Designing a minibinder against a ficolin-3-like protein of Pomacea canaliculata

The surface the binder covers on the ficolin-3-like protein of Pomacea canaliculata consists of a beta strand, a neighbouring helical stretch and the loops around them. The starting minibinder, 69 residues long, lays its first strand along that target strand, while its helices reach the surface beside it.

Target sequence: MRSLPCLVSGLSAIHELTYYTHWDLRVDIVDGRGERRYAEYGYWFLYGASNNYELLMYSYSGDAGDELGPSNRKEFSTYDRDPTGCVRARHSAWWYPDDCGRAYLNSPSASGNVWGDYSNLQFSEIKVRPDYSTLGLTPPPRRMEPRR

Starting binder: MKEISIKNDKNSKSPDSLTFTFEVDAEEAEKVREKFGKIGGILISDTTVDGIHHIEYRVPKKNLSKLFQ

Predicted structure:
Amino acid sequence: MRSLPCLVSGLSAIHELTYYTHWDLRVDIVDGRGERRYAEYGYWFLYGASNNYELLMYSYSGDAGDELGPSNRKEFSTYDRDPTGCVRARHSAWWYPDDCGRAYLNSPSASGNVWGDYSNLQFSEIKVRPDYSTLGLTPPPRRMEPRR
Amino acid sequence: MKEISIKNDKNSKSPDSLTFTFEVDAEEAEKVREKFGKIGGILISDTTVDGIHHIEYRVPKKNLSKLFQ
């Protein structure tokens, strides 16, 4: 296994680019039958390394189902830090709830990605952009609510 | 306008890779190039339109798996 700096470089870059405000999240998927579905979250924020890249998201809409809801306020799990066993079980580093939830999109194989009842995804895209209606507002504190 | 996108496309020419796309300012573009070069990202395009840098990297999934193991 590579060292800790290699492990966090991608999320570190994303955090460094995004920490100054909050963002909108859009997820698009295409299931095994070719049907397109989407989820949007009107609030998205990613903490940095000191908080193990904890993820916040709120204000779900779309037709794919709110399958990231259980990942709200969870830390990013990896093979070398997998307190719930979900990385080992699902073969994907992700923001897992204790029961591994119903969604993960970081499998080495596209067919290993899952969103709710949709598996064998042909395509997935995760996209964030600044919430232009709130640009210039004070960024959220490091945590919006106490951990539970 | 800023935007970050991560694509996983089973039917692309590189199905074993994730595609990262960035629409960022010049200072942020330098950070992207530095960090994604370190993780084995392959630069696919890097253009600038009206001060916005459009950068696309392809990262082999095996590199991401090893980074997270």

Nothing here has been measured: all structures and effects on binding are a model's predictions. Each variant is built from and compared with the reference, the best design so far, which is initially the starting binder. Residues belong to the binder unless marked as the target's.

Problem. N8, in the first strand, rests against target A110 and shares a backbone hydrogen bond with target S124. Determine whether predicted binding rises after N8L.

Solution. No, it falls sharply, and the model cannot place the binder reliably. Leucine can form the same backbone bond, so its branched, nonpolar side chain is presumably a poor fit.

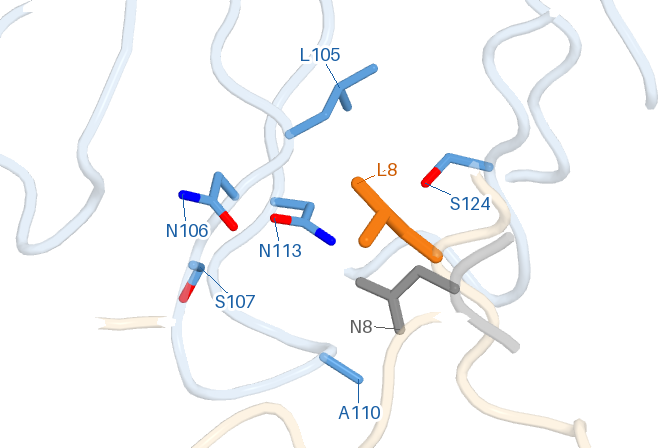
N8L near target A110, N113 and S124, with the old side chain gray, the new one orange and target residues blue. These views use one predicted model apiece and draw its polar contacts as dashes; the description keeps to bonds found in a majority of the models.

Problem. S5 hydrogen-bonds to target E125 and touches target K127. In the tail, F68 lies against target L7 and A93, and Q69 grazes target D80. Is S5N+F68I+Q69R deleterious to binding?

Solution. Yes, it is predicted to be severely deleterious, with no dependable binding geometry. Losing the small hydroxyl or the aromatic ring could be responsible, but the effects cannot be separated.

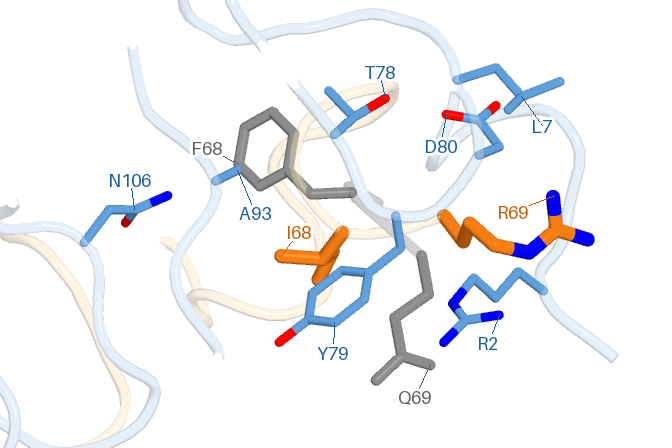
F68I and Q69R near target L7, D80 and A93.

Problem. M1 contacts target Y132, S65 in the second helix meets target P108, and F68 touches target L7 and A93. Would M1F+S65I+F68L outcompete the reference?

Solution. No, it is predicted to lose. I65 still meets target P108 and K35 settles against target E16, but F1 only brushes target Y132, and L68 merely skims target S3, Y79 and D80. Looser packing at both ends of the chain is a plausible cause.

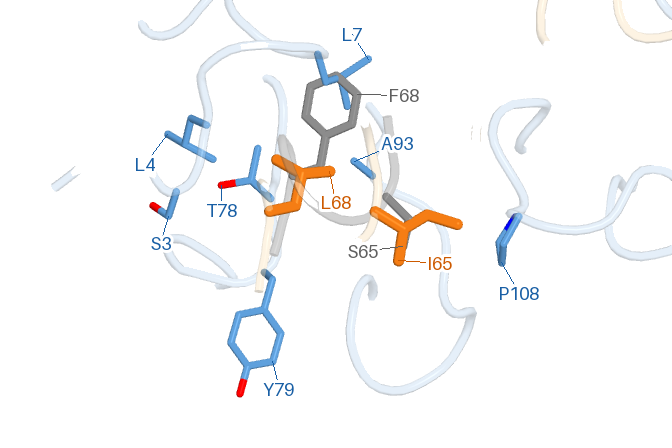
F68L and S65I near target L7, Y79, A93 and P108.

Problem. K2 hydrogen-bonds to target Y20, has a backbone hydrogen bond to target Y132, and lies along target W23 and P130. In the second helix, K61 touches target P108 and L67 touches target C6. Determine whether predicted binding rises after K2E+K61R+L67Y.

Solution. No, it falls steeply, and no credible complex emerges. The charge reversal or the bulkier helix residues may be to blame.

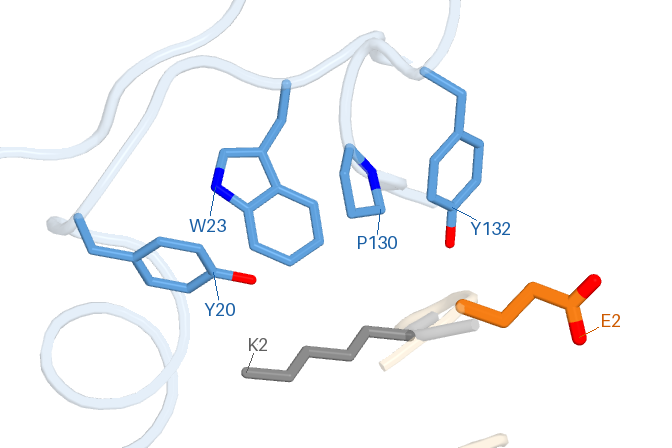
K2E near target Y20, W23, P130 and Y132.

Problem. L18, in the second strand, makes only glancing contact with target N106. Is L18G deleterious to binding?

Solution. Yes, strongly so in the prediction, which leaves the binder's position unresolved. Little direct contact is at stake, so flexible glycine probably undermines the binder's own sheet or core.

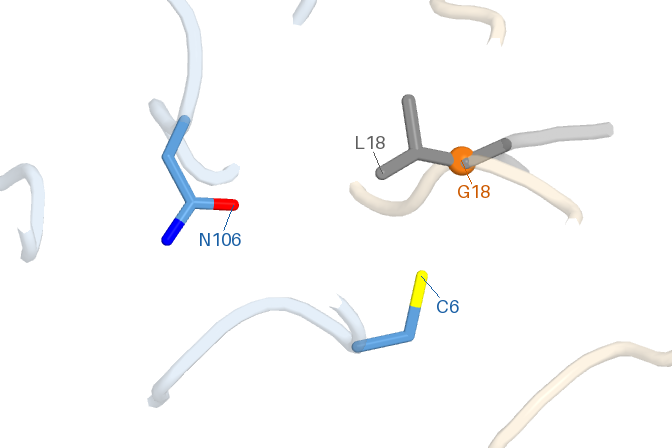
L18G near target C6 and N106.

Problem. F22, also in the second strand, presses on L17 of the target helix. Would F22I outcompete the reference?

Solution. No, it is expected to lose badly, with no clear docking arrangement. Isoleucine is also hydrophobic, which suggests that the ring's reach or flat shape matters, either against the target or within the binder.

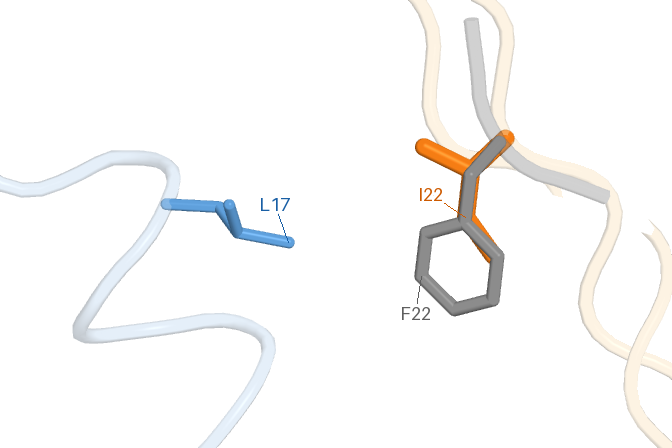
F22I beside target L17.

Problem. E3, in the first strand, lies against target K127 and forms a salt bridge with target R129. Determine whether predicted binding rises after E3D.

Solution. No, it drops a long way, and the placement becomes uncertain. Aspartate keeps the charge but is one methylene shorter, so it may fail to reach these basic residues.

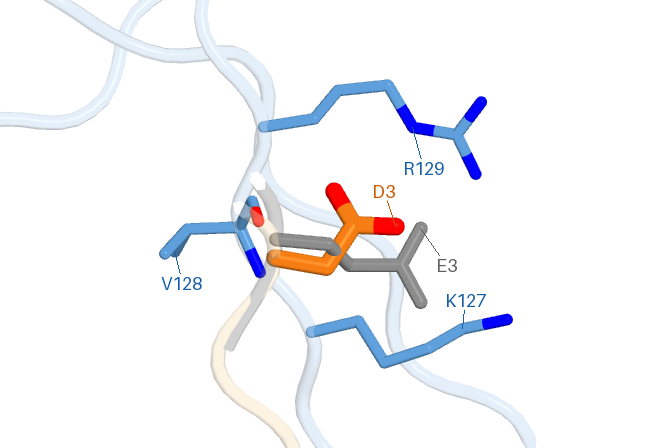
E3D near target K127, V128 and R129.

Problem. K2 engages target Y20, W23, P130 and Y132, and S5 meets target E125 and K127. Just past the first strand, K10 touches target A110 and Q122, pairing backbones with the latter. Is K2E+S5H+K10Y deleterious to binding?

Solution. Yes, the predicted damage is large, and no trustworthy interface remains. The new rings may crowd the strand pairing, though the charge reversal could also contribute.

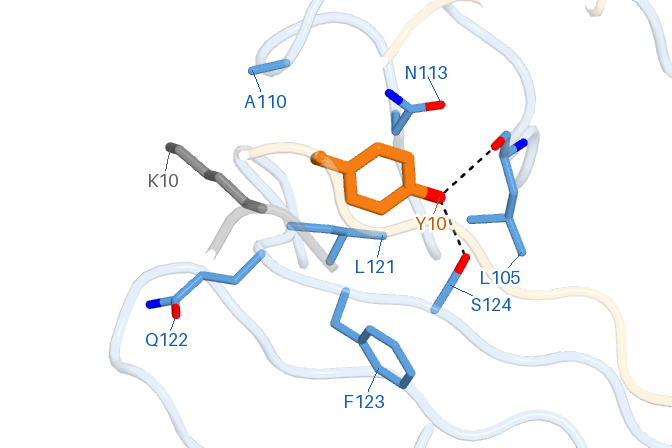
K10Y near target A110, L121 and Q122.

Problem. E3 bridges to target R129, L18 skims target N106, and F22 covers target L17. Would E3Q+L18M+F22H outcompete the reference?

Solution. No, it is predicted to lose by a wide margin, without settling on the target. Neutralising a salt bridge and putting a polar ring against leucine are both plausible costs.

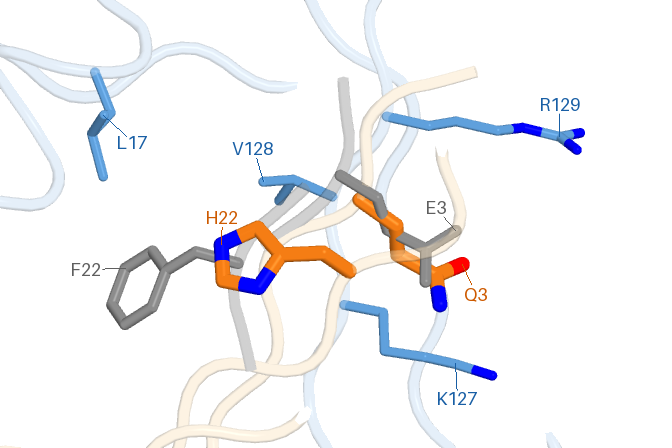
E3Q and F22H with target L17, K127 and R129.

Problem. S14 sits in the loop after the first strand and has no lasting contact with the target. Determine whether predicted binding rises after S14D.

Solution. Yes, it rises, and this variant becomes the reference. D14 makes no lasting contact either, so the interface does not explain the gain. Aspartate is common in turns and may steady the loop.

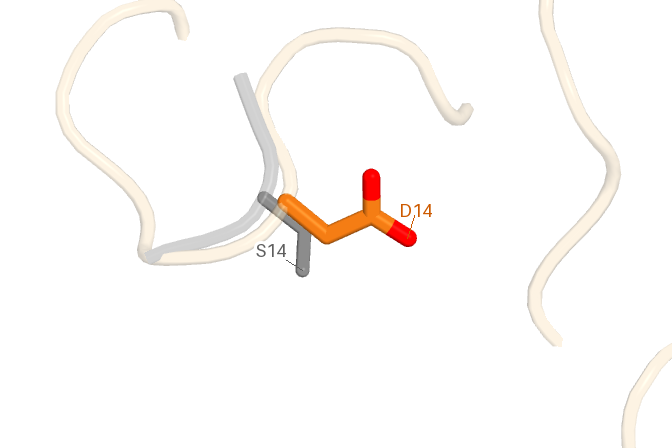
S14D, with no target residue near enough to draw.

Problem. In this reference, K2 hydrogen-bonds to target Y20 and touches target P130, K7 lies over target F123 and E125, and E28 in the first helix meets target L17. Is K2E+K7Q+E28D deleterious to binding?

Solution. Yes, it is predicted to be deleterious. E2 keeps the bond to target Y20 and touches target W23, Q7 adds a hydrogen bond to target E125, and D28 still meets target L17. These contacts do not explain the loss, though removing two positive charges might.

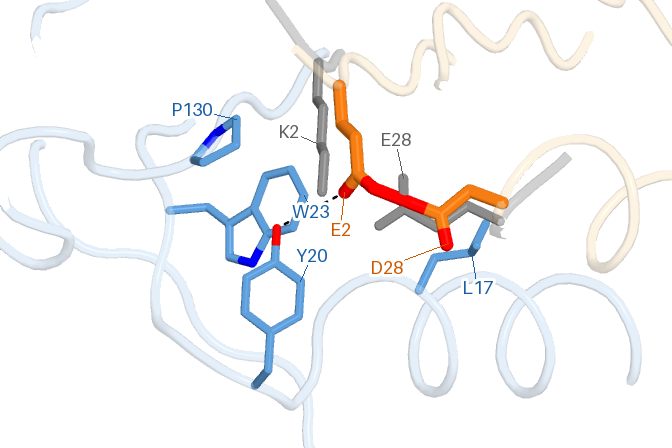
K2E and E28D with target L17, Y20, W23 and P130.

Problem. L67 now only grazes target C6. Would L67F outcompete the reference?

Solution. Plausibly not; they look evenly matched in the model, so the reference stands. F67 brushes target L7, while M1 gains contact with target Y132 and K35 loses its salt bridge to target E16. The ring apparently finds little to hold in this arrangement.

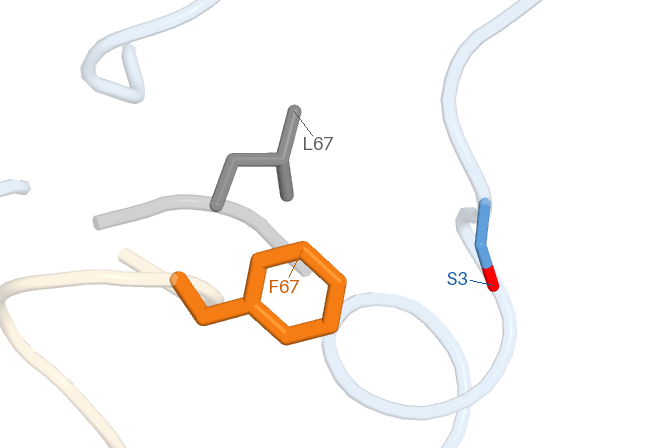
L67F near target S3, with the old binder laid onto the new pose.

Problem. N8 pairs backbones with target S124, L67 grazes target C6, and Q69 has no persistent partner. Determine whether predicted binding rises after N8W+L67F+Q69R.

Solution. Yes, it rises, and all three mutations enter the reference. W8 keeps the backbone bond and spreads over target A110, L121, Q122 and F123. F67 lightly touches target V8, T78 and D80, and R69 skims target V8. K61 gains a hydrogen bond to the backbone of target S107, while K2 loses its bond to target Y20. A flat indole may fit where leucine did not, but its contribution is not isolated.

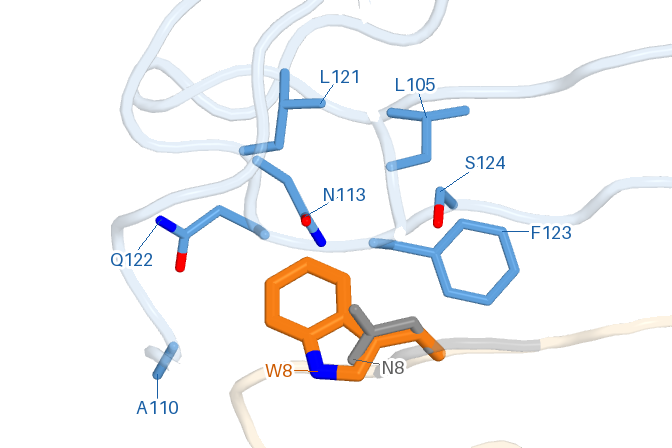
N8W near target A110, L121, Q122, F123 and S124.

Problem. E28 rests on target L17, while F67 and R69 make their light contacts around target V8. Is E28M+F67L+R69Q deleterious to binding?

Solution. Yes, the model finds it deleterious. M28 stays on target L17, L67 lies against target Y79 and D80, Q69 has no steady contact, and K31 gains a salt bridge to target E16. The contacts offer no clear cause; either M28 is costly or the reverted residues matter more than they appear to.

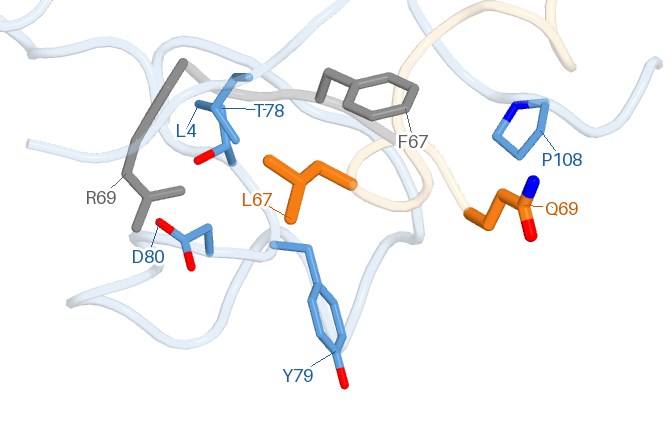
F67L and R69Q near target T78, Y79 and D80, with the old binder laid onto the new pose.

Problem. D9 ends the first strand against target F123. Would D9E outcompete the reference?

Solution. No, it is predicted to lose. E9 keeps both the charge and the contact, so neither explains the result. The shorter aspartate may better suit the passage from strand to loop.

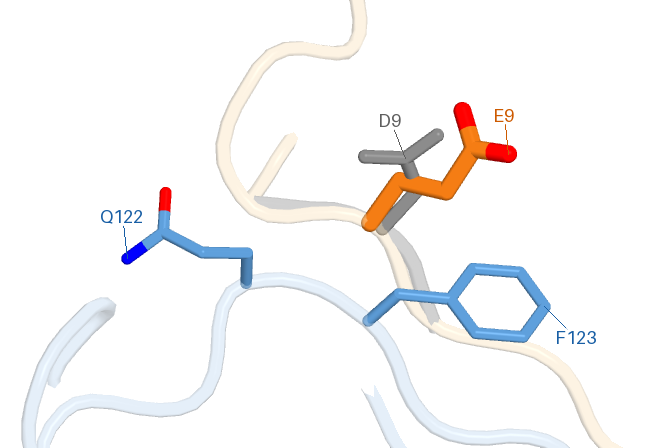
D9E near target Q122 and F123.

Problem. K2 now only skims target V128, R129, P130 and Y132. W8 covers target A110 and L121 through F123, and S65 shares a backbone hydrogen bond with target Y79. Determine whether predicted binding rises after K2Y+W8N+S65P.

Solution. Yes, it rises, making this the reference, and the binder shifts on the target. Y2 lies against target Y132 with a backbone hydrogen bond, N8 retains only the pairing with target S124, and P65 rests on target Y79. E3, K10 and K35 gain contact with target K127, L121 and E16 respectively, while E28 leaves target L17 and K61 loses its bond to target S107. Rings resting on the two target tyrosines may favor the new arrangement, though no single mutation can be credited. Tryptophan at position 8 is evidently dispensable.

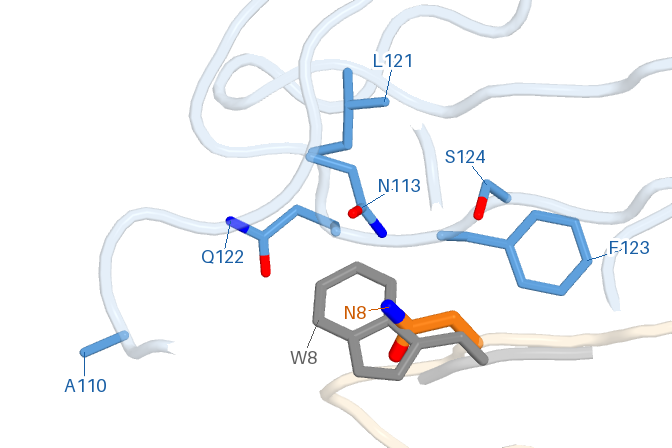
W8N near target A110, L121, F123 and S124.

Problem. E3 lies against target K127 and R129, I6 pairs backbones with target I126, and D9 touches target F123. Is E3K+I6L+D9P deleterious to binding?

Solution. Yes, it is predicted to be highly deleterious, and the complex is no longer well defined. Lysine probably repels the basic target residues, and proline, lacking a backbone amide hydrogen, may distort the strand. Leucine also favors strands less than isoleucine does.

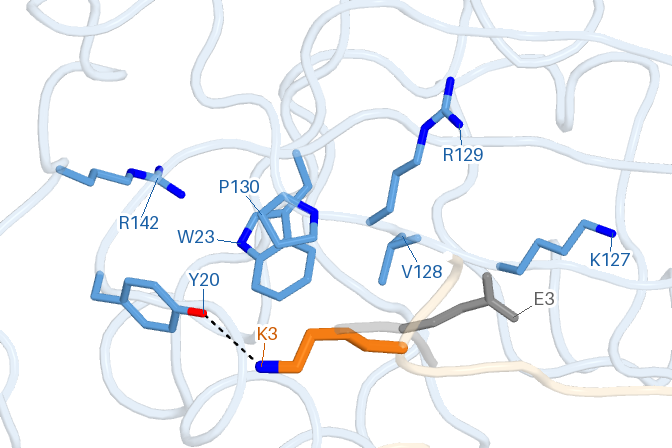
E3K near target K127, R129 and R142.

Problem. V24, in the second strand, has no sustained contact with the target. Would V24A outcompete the reference?

Solution. Yes, the model suggests it would, and it becomes the reference. A24 has no sustained contact either, so the cause is unclear. A smaller side chain may let the binder's sheet and helix settle differently against the target.

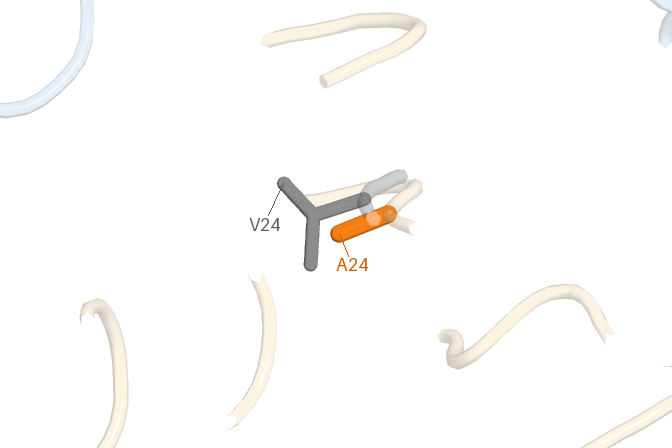
V24A, with no target residue near enough to draw.

The best design overall carries K2Y+S14D+V24A+S65P+L67F+Q69R. It is predicted to bind far better than the starting binder, and its interface is modelled with confidence.

Final binder: MYEISIKNDKNSKDPDSLTFTFEADAEEAEKVREKFGKIGGILISDTTVDGIHHIEYRVPKKNLPKFFR

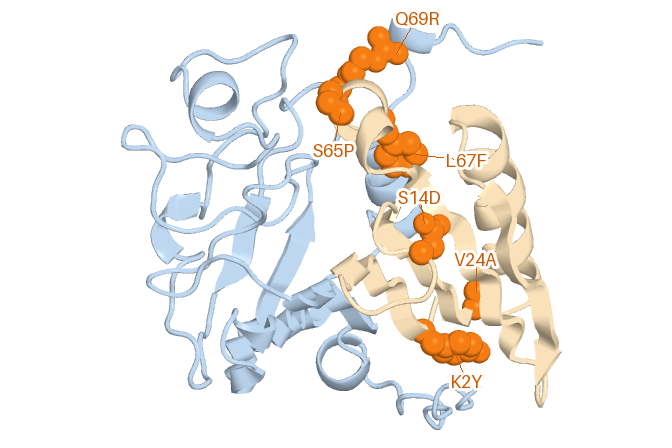
The whole final complex, with the target pale blue, the binder pale orange and side chains that differ from the start as orange spheres.

The predictions favor a binder that extends the target's sheet, with I4, I6, N8 and K10 pairing backbones with target V128, I126, S124 and Q122. Along this strand they favor a full-length glutamate at position 3 beside target K127 and R129, and a short aspartate at position 9. Serine at position 5 hydrogen-bonds to target E125, though it is never varied alone, and K7 forms a salt bridge with target E145. Position 8 accommodates asparagine or, in the combination tried, tryptophan.

Beside the strand, the favored interface is largely hydrophobic. F22, V32, K35 and F36 cover the target helix around its A13 and L17, while F67 and F68 gather at target G10. Y2 and P65, which arrive together, set rings against target Y132 and Y79. Away from the interface, aspartate at position 14 and alanine at position 24 each improve predicted binding.

The predictions disfavor shortening E3, lengthening D9, leucine at position 8, glycine at position 18 and replacing the phenyl ring of F22. Every variant that removes the negative charge at position 3, puts glutamate at position 2 or makes position 68 aliphatic also fares worse, although always in company with other mutations.